# Fitting a helical minibinder to an NTF2 domain

A tryptophan on a loop was the most distinctive residue of this binding site, offering both a broad ring for packing and an NH group for hydrogen bonding. It belonged to the target, an NTF2 domain-containing protein from an unclassified Rivularia.

Target sequence: MSTVQFKESILTEVINEPTIQQYFKSLNAGDYDKTASLFAENGVMNPPFESGITGRNAILSYLNKEAVDIKAYPETEAQSKVLEANQSQILVMGRVETPWFAINASWQFVLNENLQISDVKIKLLASMQELFSLKP

Starting minibinder, 69 residues: SKGYRFARKTMLYPIDISNKSLAEAKKDKDTPAGKEEIRRIKEVLAMLHSILDQIEKDEREEQAALAAQ

Predicted complex (target, then binder):
């Protein structure tokens, strides 16, 4: 199995939803045109420290400005039922890596009936127990 | 490069958690266990601020290099 094929197999084992697989794959490849295209036309990306960013063009601009050299590695996926409107909620847990540090994060995706991302909320996850294990 | 702002803002979260934990630990500052907890949290804070300083240093160096072109 080639390195590329092995990486695809691992992502497929963690993430079942193809839209979400493509989100992480394209983001990590720096293909932000593809990442933004996975959103609904009025889809919203909510970073952990900013108001929601609405629309593909705004999301593309944000990723080009803020996400270069940022990698996101999913570790688990849990699907929860959408309460209304034929939308799916999917929670992904994993890590975000920057050139300077890594931190645990969650992504709460909402997919519409066309399997486009209508909303994603990104939250940082840290505890003192994890922080006590940091090394310089 | 792009990502400095994201990285700086992301560091604020573990710093905030650490500061809140420090305040809680100071309620027991007169015990050996409390003093040790305070010391450990201050070490974490020093490390987090060192990472933040490096992010800012890297950004300043990139800006200076671009200005010299």
């Amino acid at each position: 199995m080639s390195t590329v094929q092995f990486k695809e197999s691992i992502l497929t084992e963690v993430i079942n939803e193809p839209t979400i697989q493509q989100y992480f794959k394209s983001l990590n490849a720096g293909d932000y045109d593809k990442t933004a295209s996975l959103f609904a036309e009025n889809g919203v990306m909510n970073p952990p420290f900013e108001s929601g960013i609405t629309g593909r063009n705004a999301i593309l601009s944000y990723l080009n400005k803020e996400a270069v050299d940022i990698k996101a590695y999913p570790e688990t996926e849990a699907q929860s039922k959408v309460l209304e409107a034929n939308q799916s909620q999917i929670l992904v847990m994993g890590r975000v890596e920057t050139p300077w540090f890594a931190i645990n994060a969650s992504w709460q995706f909402v997919l519409n009936e066309n399997l486009q991302i209508s909303d994603v909320k990104i939250k940082l996850l840290a505890s003192m127990q994890e922080l006590f294990s940091l090394k310089p | 490069s792009k990502g400095y702002r994201f990285a700086r803002k992301t560091m604020l979260y573990p710093i905030d958690i650490s500061n809140k934990s420090l305040a809680e630990a100071k309620k027991d500052k007169d015990t050996p266990a409390g003093k040790e907890e305070i010391r450990r949290i201050k070490e974490v804070l020093a490390m987090l601020h060192s990472i933040l300083d490096q992010i800012e240093k890297d950004e300043r160096e990139e800006q200076a290099a671009l200005a010299a072109q």

All structures and binding outcomes here were predictions from modeled interfaces, not measurements.

The tryptophan, target W100, met binder Y4 and A7 from helix 1 and I51, I55 and D58 from helix 2. Helix 1 also laid F6 and T10 against the target's strands, while helix 2 covered target M128, L131 and F132. Each mutant was made from the running best, initially the starting design, and compared with it.

## 1. K2→R

Binder K2, in the opening loop, only grazed target V68. The mutant carrying K2→R matched the running best in predicted binding and was not kept. Arginine formed a salt bridge with target D69 and leaned on W100, but these contacts near the chain's end apparently added little.

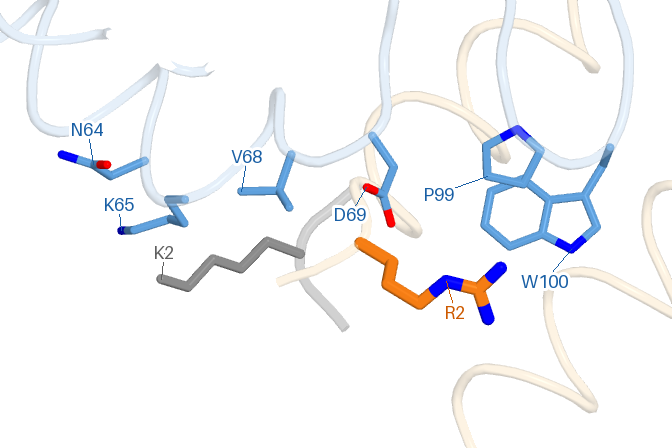
K2→R is shown with the old side chain in gray, the new one in orange, and target residues including V68, D69 and W100 in blue. Here and below, any dashes link polar atoms that lie close in one sampled model; the text goes by what most predictions agree on, which may be fewer bonds.

## 2. Y13→K/I55→A

Binder Y13, in helix 1, lay against target L124, L125 and A126, while I55, in helix 2, rested on target W100. Compared with the running best, Y13→K/I55→A produced far looser predicted binding and was discarded. The mutant could not be placed reliably on the target. Both replacements removed hydrophobic surface, a plausible cause, but their effects could not be separated.

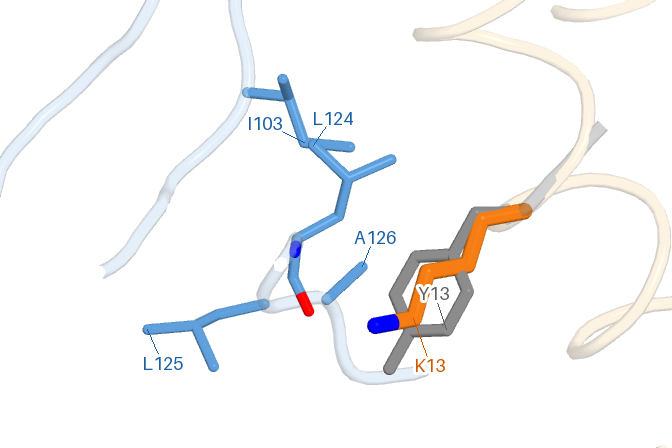
Y13→K is overlaid on the earlier design's pose, beside target I103, L124, L125 and A126.

## 3. S18→D

Binder S18, in helix 1, made only glancing contact with target M128 and L131. S18→D was a predicted setback and was dropped. Aspartate found no stable partner. Binder Y13 lost its packing with target L124 and A126, and S21 with M128, although binder F6 gained L124 and A7 gained F101. A charge beside this nonpolar patch may have shifted the helix.

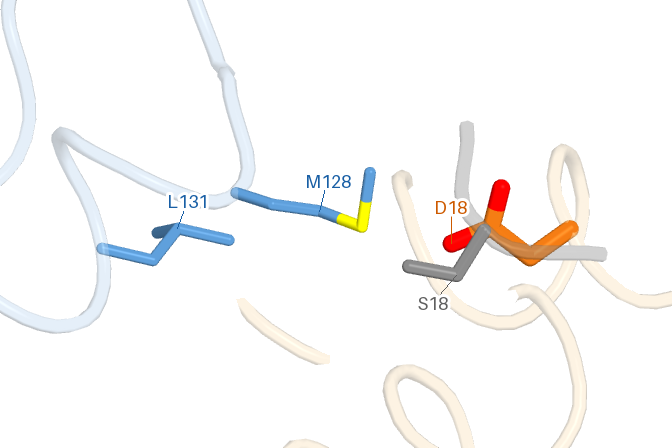
S18→D is shown near target M128 and L131.

## 4. G3→E

Binder G3, in the opening loop, brushed target E66, V68 and W100. The G3→E mutant showed essentially unchanged predicted binding and was set aside. Glutamate lay against W100 but approached the negatively charged target D69, so packing and repulsion may have canceled.

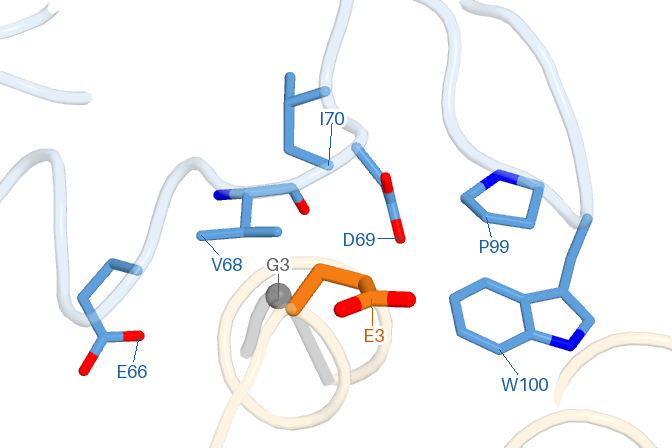
G3→E is shown among target E66, V68, D69 and W100.

## 5. R8→I/E37→L

Binder R8, in helix 1, had no lasting contact with the target, whereas E37, in helix 2, touched target F132. R8→I/E37→L was predicted to leave binding about the same, and neither replacement was kept. Isoleucine likewise found no partner, and leucine still met F132. A more hydrophobic side chain seemed to offer little there.

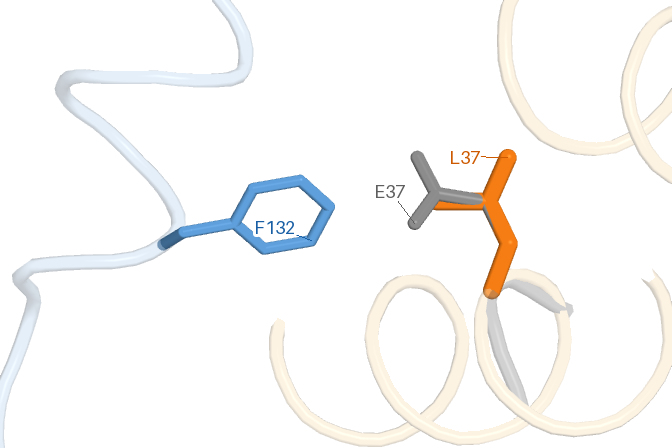
E37→L is shown beside target F132.

## 6. F6→Y/A7→E

In helix 1, binder F6 nestled among target F49, I70, V96 and T98, and A7 sat against target W100. In the prediction, F6→Y/A7→E fell far short of the running best and was discarded. No dependable bound arrangement emerged. Burying a hydroxyl or a carboxylate among largely nonpolar groups costs favorable contacts with water, so either replacement, or both, could have been responsible.

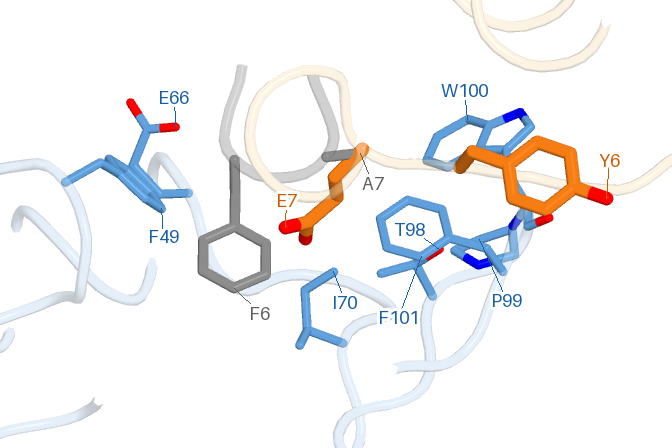
F6→Y/A7→E is overlaid on the earlier design's pose, near target F49, I70, T98 and W100.

## 7. M47→K

Binder M47, in helix 2, lay along the target's last residues, L134, K135 and P136. M47→K produced tighter predicted binding, and the mutant became the running best. Lysine preserved that packing and added a hydrogen bond to the L134 backbone, while binder L48 also settled against L134. Replacing methionine may have let the target's tail fit more comfortably, whether or not the hydrogen bond itself mattered.

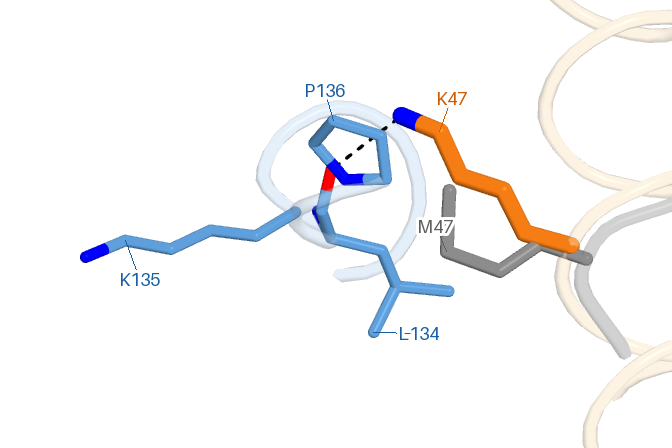
M47→K is shown with target L134, K135 and P136.

## 8. K9→R/E37→L

In the running best, binder K9 in helix 1 formed a salt bridge with target E50, and binder E37 touched target F132. K9→R/E37→L was predicted to be a wash and was not adopted. Arginine kept the salt bridge, lay against target F49 and hydrogen-bonded to its backbone. Leucine stayed on F132, and binder P14 gained target I103. A longer list of contacts evidently did not guarantee a better design.

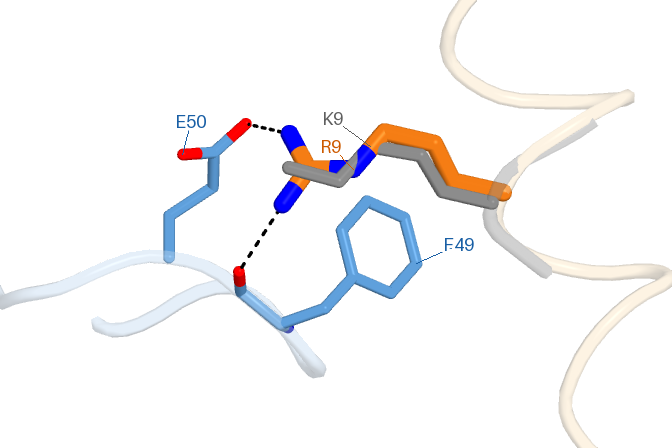
K9→R is shown beside target F49 and E50.

## 9. K9→R/P14→A

Binder K9 paired with target E50, and P14, farther along helix 1, rested on target L131. The K9→R/P14→A mutant showed improved predicted binding, and both replacements entered the running best.

Arginine again engaged F49 and E50, and alanine retained L131. Binder F6, A7 and I17 gained target L124, F101 and L131, respectively. Meanwhile, binder Y13 lost its hydrogen bond to the L124 backbone and its packing with L125, and I17 left M128. Proline lacks the backbone NH needed for helical hydrogen bonding, so alanine may have relaxed the helix, although this mutant alone could not assign the credit.

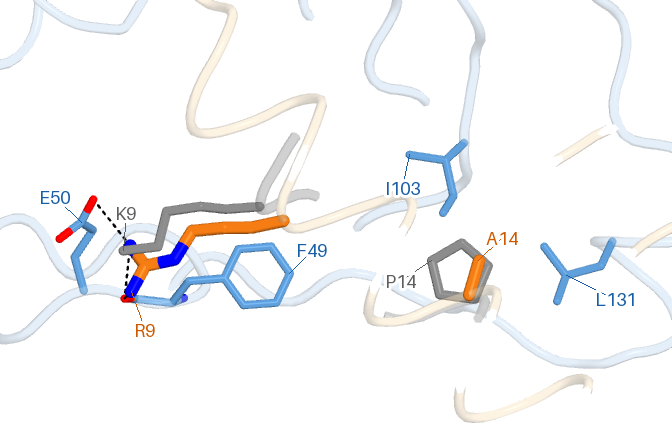
K9→R/P14→A is shown with target F49, E50, I103 and L131.

## 10. K47→V

Binder K47 donated a hydrogen bond to the backbone of target L134. K47→V was predicted to leave binding essentially unchanged, so lysine stayed. Valine gave up that bond and packed against target K135 and P136. The hydrogen bond thus appeared dispensable, and the contacts did not fully explain why methionine had fared less well.

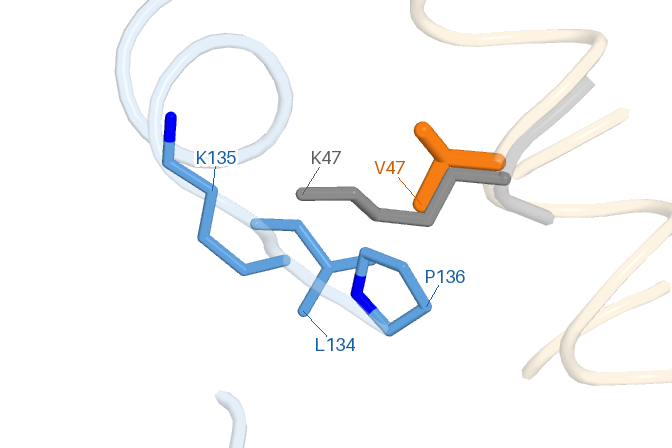
K47→V is shown beside target L134, K135 and P136.

## 11. R5→K

Binder R5, in helix 1, formed salt bridges with target E50 and E66 and also packed against E66. R5→K matched the running best in the prediction and was not retained. Lysine lost the E66 salt bridge but kept the other contacts, suggesting that either positive side chain suited this acidic edge.

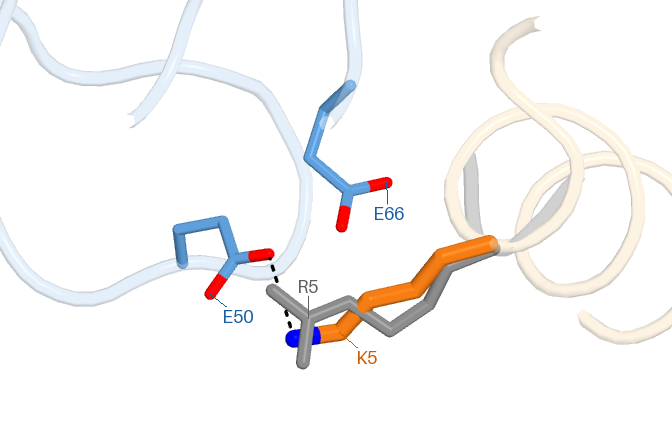
R5→K is shown with target E50 and E66.

## 12. A7→P

Binder A7 sat against target W100 and F101. Compared with the running best, A7→P produced equivalent modeled binding, and alanine remained. Proline held both contacts. Binder K2 gained packing with target P99 and W100, while R5 gained packing with E50 and lost its E66 salt bridge. Proline was probably tolerated because the first turn of a helix has less need of backbone NH groups.

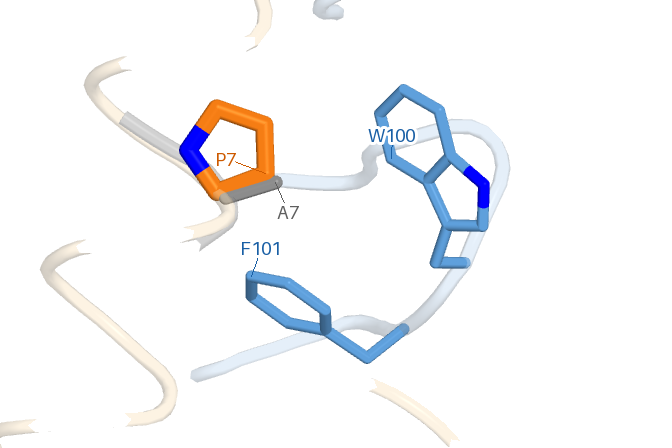
A7→P is shown against target W100 and F101.

## 13. I55→Y

Binder I55 supported target W100 from helix 2. I55→Y was a large predicted setback and was rejected. Tyrosine still touched W100, but neighboring binder Q54 no longer did. The larger ring may have fitted poorly beside the tryptophan, although so modest a change in contacts hardly explained the size of the loss.

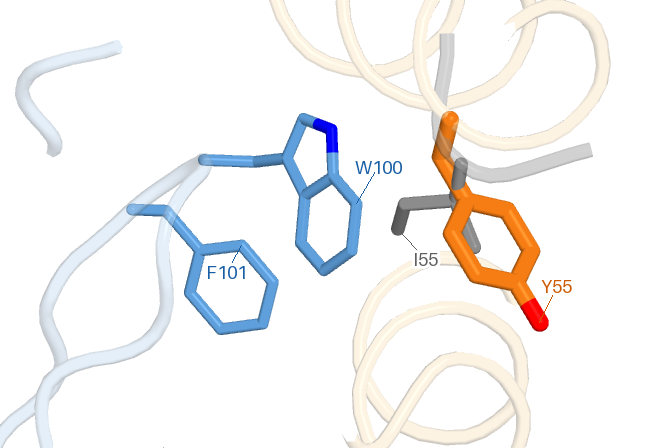
I55→Y is shown beside target W100 and F101.

## 14. R9→K/S18→A

Binder R9 engaged target F49 and E50, while S18 skimmed target M128 and L131. The R9→K/S18→A mutant showed about the same computed binding and was not kept. Lysine retained the packing and salt bridge without the backbone hydrogen bond, and alanine just reached M128. Position 18 seemed to accept small neutral residues more readily than aspartate.

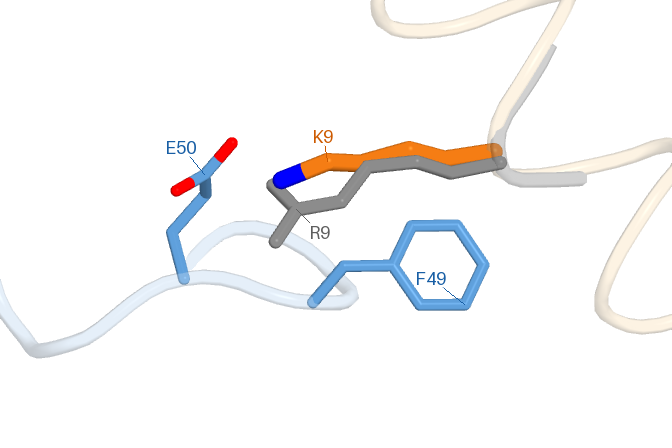
R9→K is shown with target F49 and E50.

## 15. R9→H/Q54→E

Binder R9 spanned target F49 and E50, and Q54, in helix 2, leaned on target W100. R9→H/Q54→E was predicted to make little difference to binding, and the running best stood. Histidine kept only the F49 packing, and glutamate stayed against W100. Binder I17 regained target M128, while R5 lost its bridge to E66. These salt bridges apparently contributed little, unless the other changes compensated.

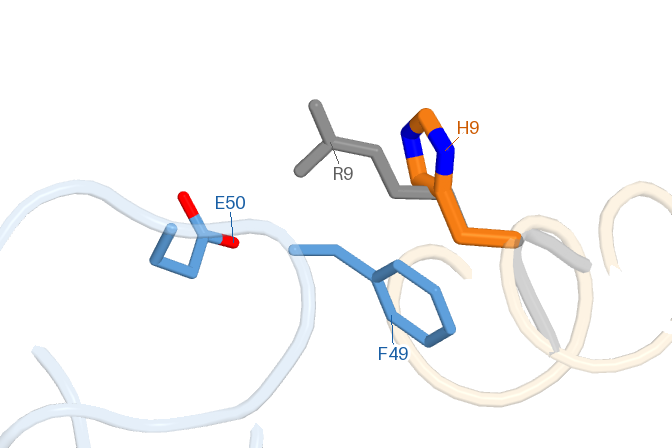
R9→H is shown near target F49 and E50.

## 16. R9→K

Binder R9 lay against target F49, hydrogen-bonded to its backbone and paired with E50. On its own, R9→K matched the running best in predicted binding, so arginine stayed. Lysine lost only the hydrogen bond, and binder S1 gained one to the backbone of target K65. Because undoing K9→R preserved the advantage of mutant 9, P14→A was the likely source of that gain.

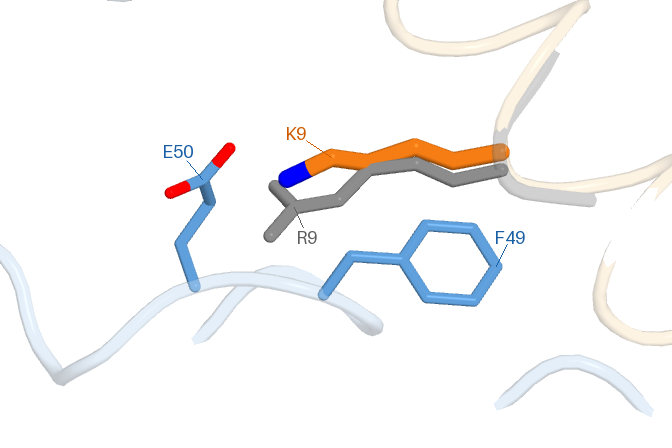
R9→K is shown beside target F49 and E50.

## 17. L48→G

Binder L48, in helix 2, made only marginal contact with target L134. L48→G was a predicted setback and was not carried forward. Glycine scarcely reached target F132. Over in helix 1, binder I17 lost target A126 and L131, and S21 lost M128. These distant losses suggested that leucine braced the two helices, which flexible glycine, lacking a side chain, could not do.

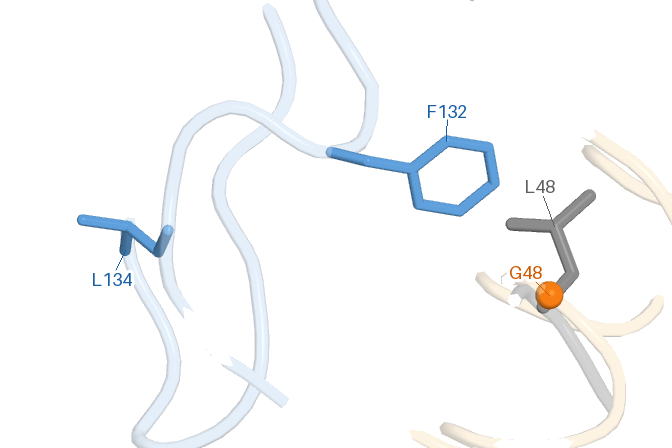
L48→G is shown near target F132 and L134.

## The resulting design

The overall best was mutant 9, which carried K9→R/P14→A/M47→K and was predicted to bind far better than the starting design.

Final sequence: SKGYRFARRTMLYAIDISNKSLAEAKKDKDTPAGKEEIRRIKEVLAKLHSILDQIEKDEREEQAALAAQ

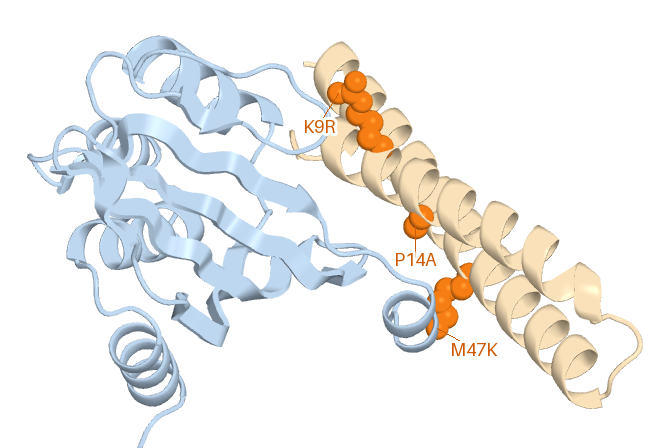
The whole final complex is shown with the target in pale blue, the binder in pale orange and the side chains that differ from the start as orange spheres.

## What this target asked of a binder

The predictions favored a largely hydrophobic face spread over two well-supported helices. In helix 1, aromatic F6 covered target I70, V96, T98 and L124, aromatic Y13 met F49 and A126, and T10 and M11 met F101. Nonpolar binder A14, I17, I41 and V44 covered the patch formed by target M128, L131 and F132. Around target W100 sat binder Y4, a compact residue at 7, Q54, aliphatic I55 and the hydrogen-bonding D58. Many of these positions were never varied alone, so their roles rested mainly on modeled contacts.

The predictions also favored alanine over proline at binder position 14, and lysine or valine over methionine at 47. The acidic edge was permissive, accepting arginine or lysine at binder positions 5 and 9.

The replacements to avoid, by the same predictions, were aspartate at 18, glycine at 48 and especially bulky tyrosine at 55. The pairs F6→Y/A7→E and Y13→K/I55→A, each of which eroded the binder's hydrophobic face, were also strongly disfavored.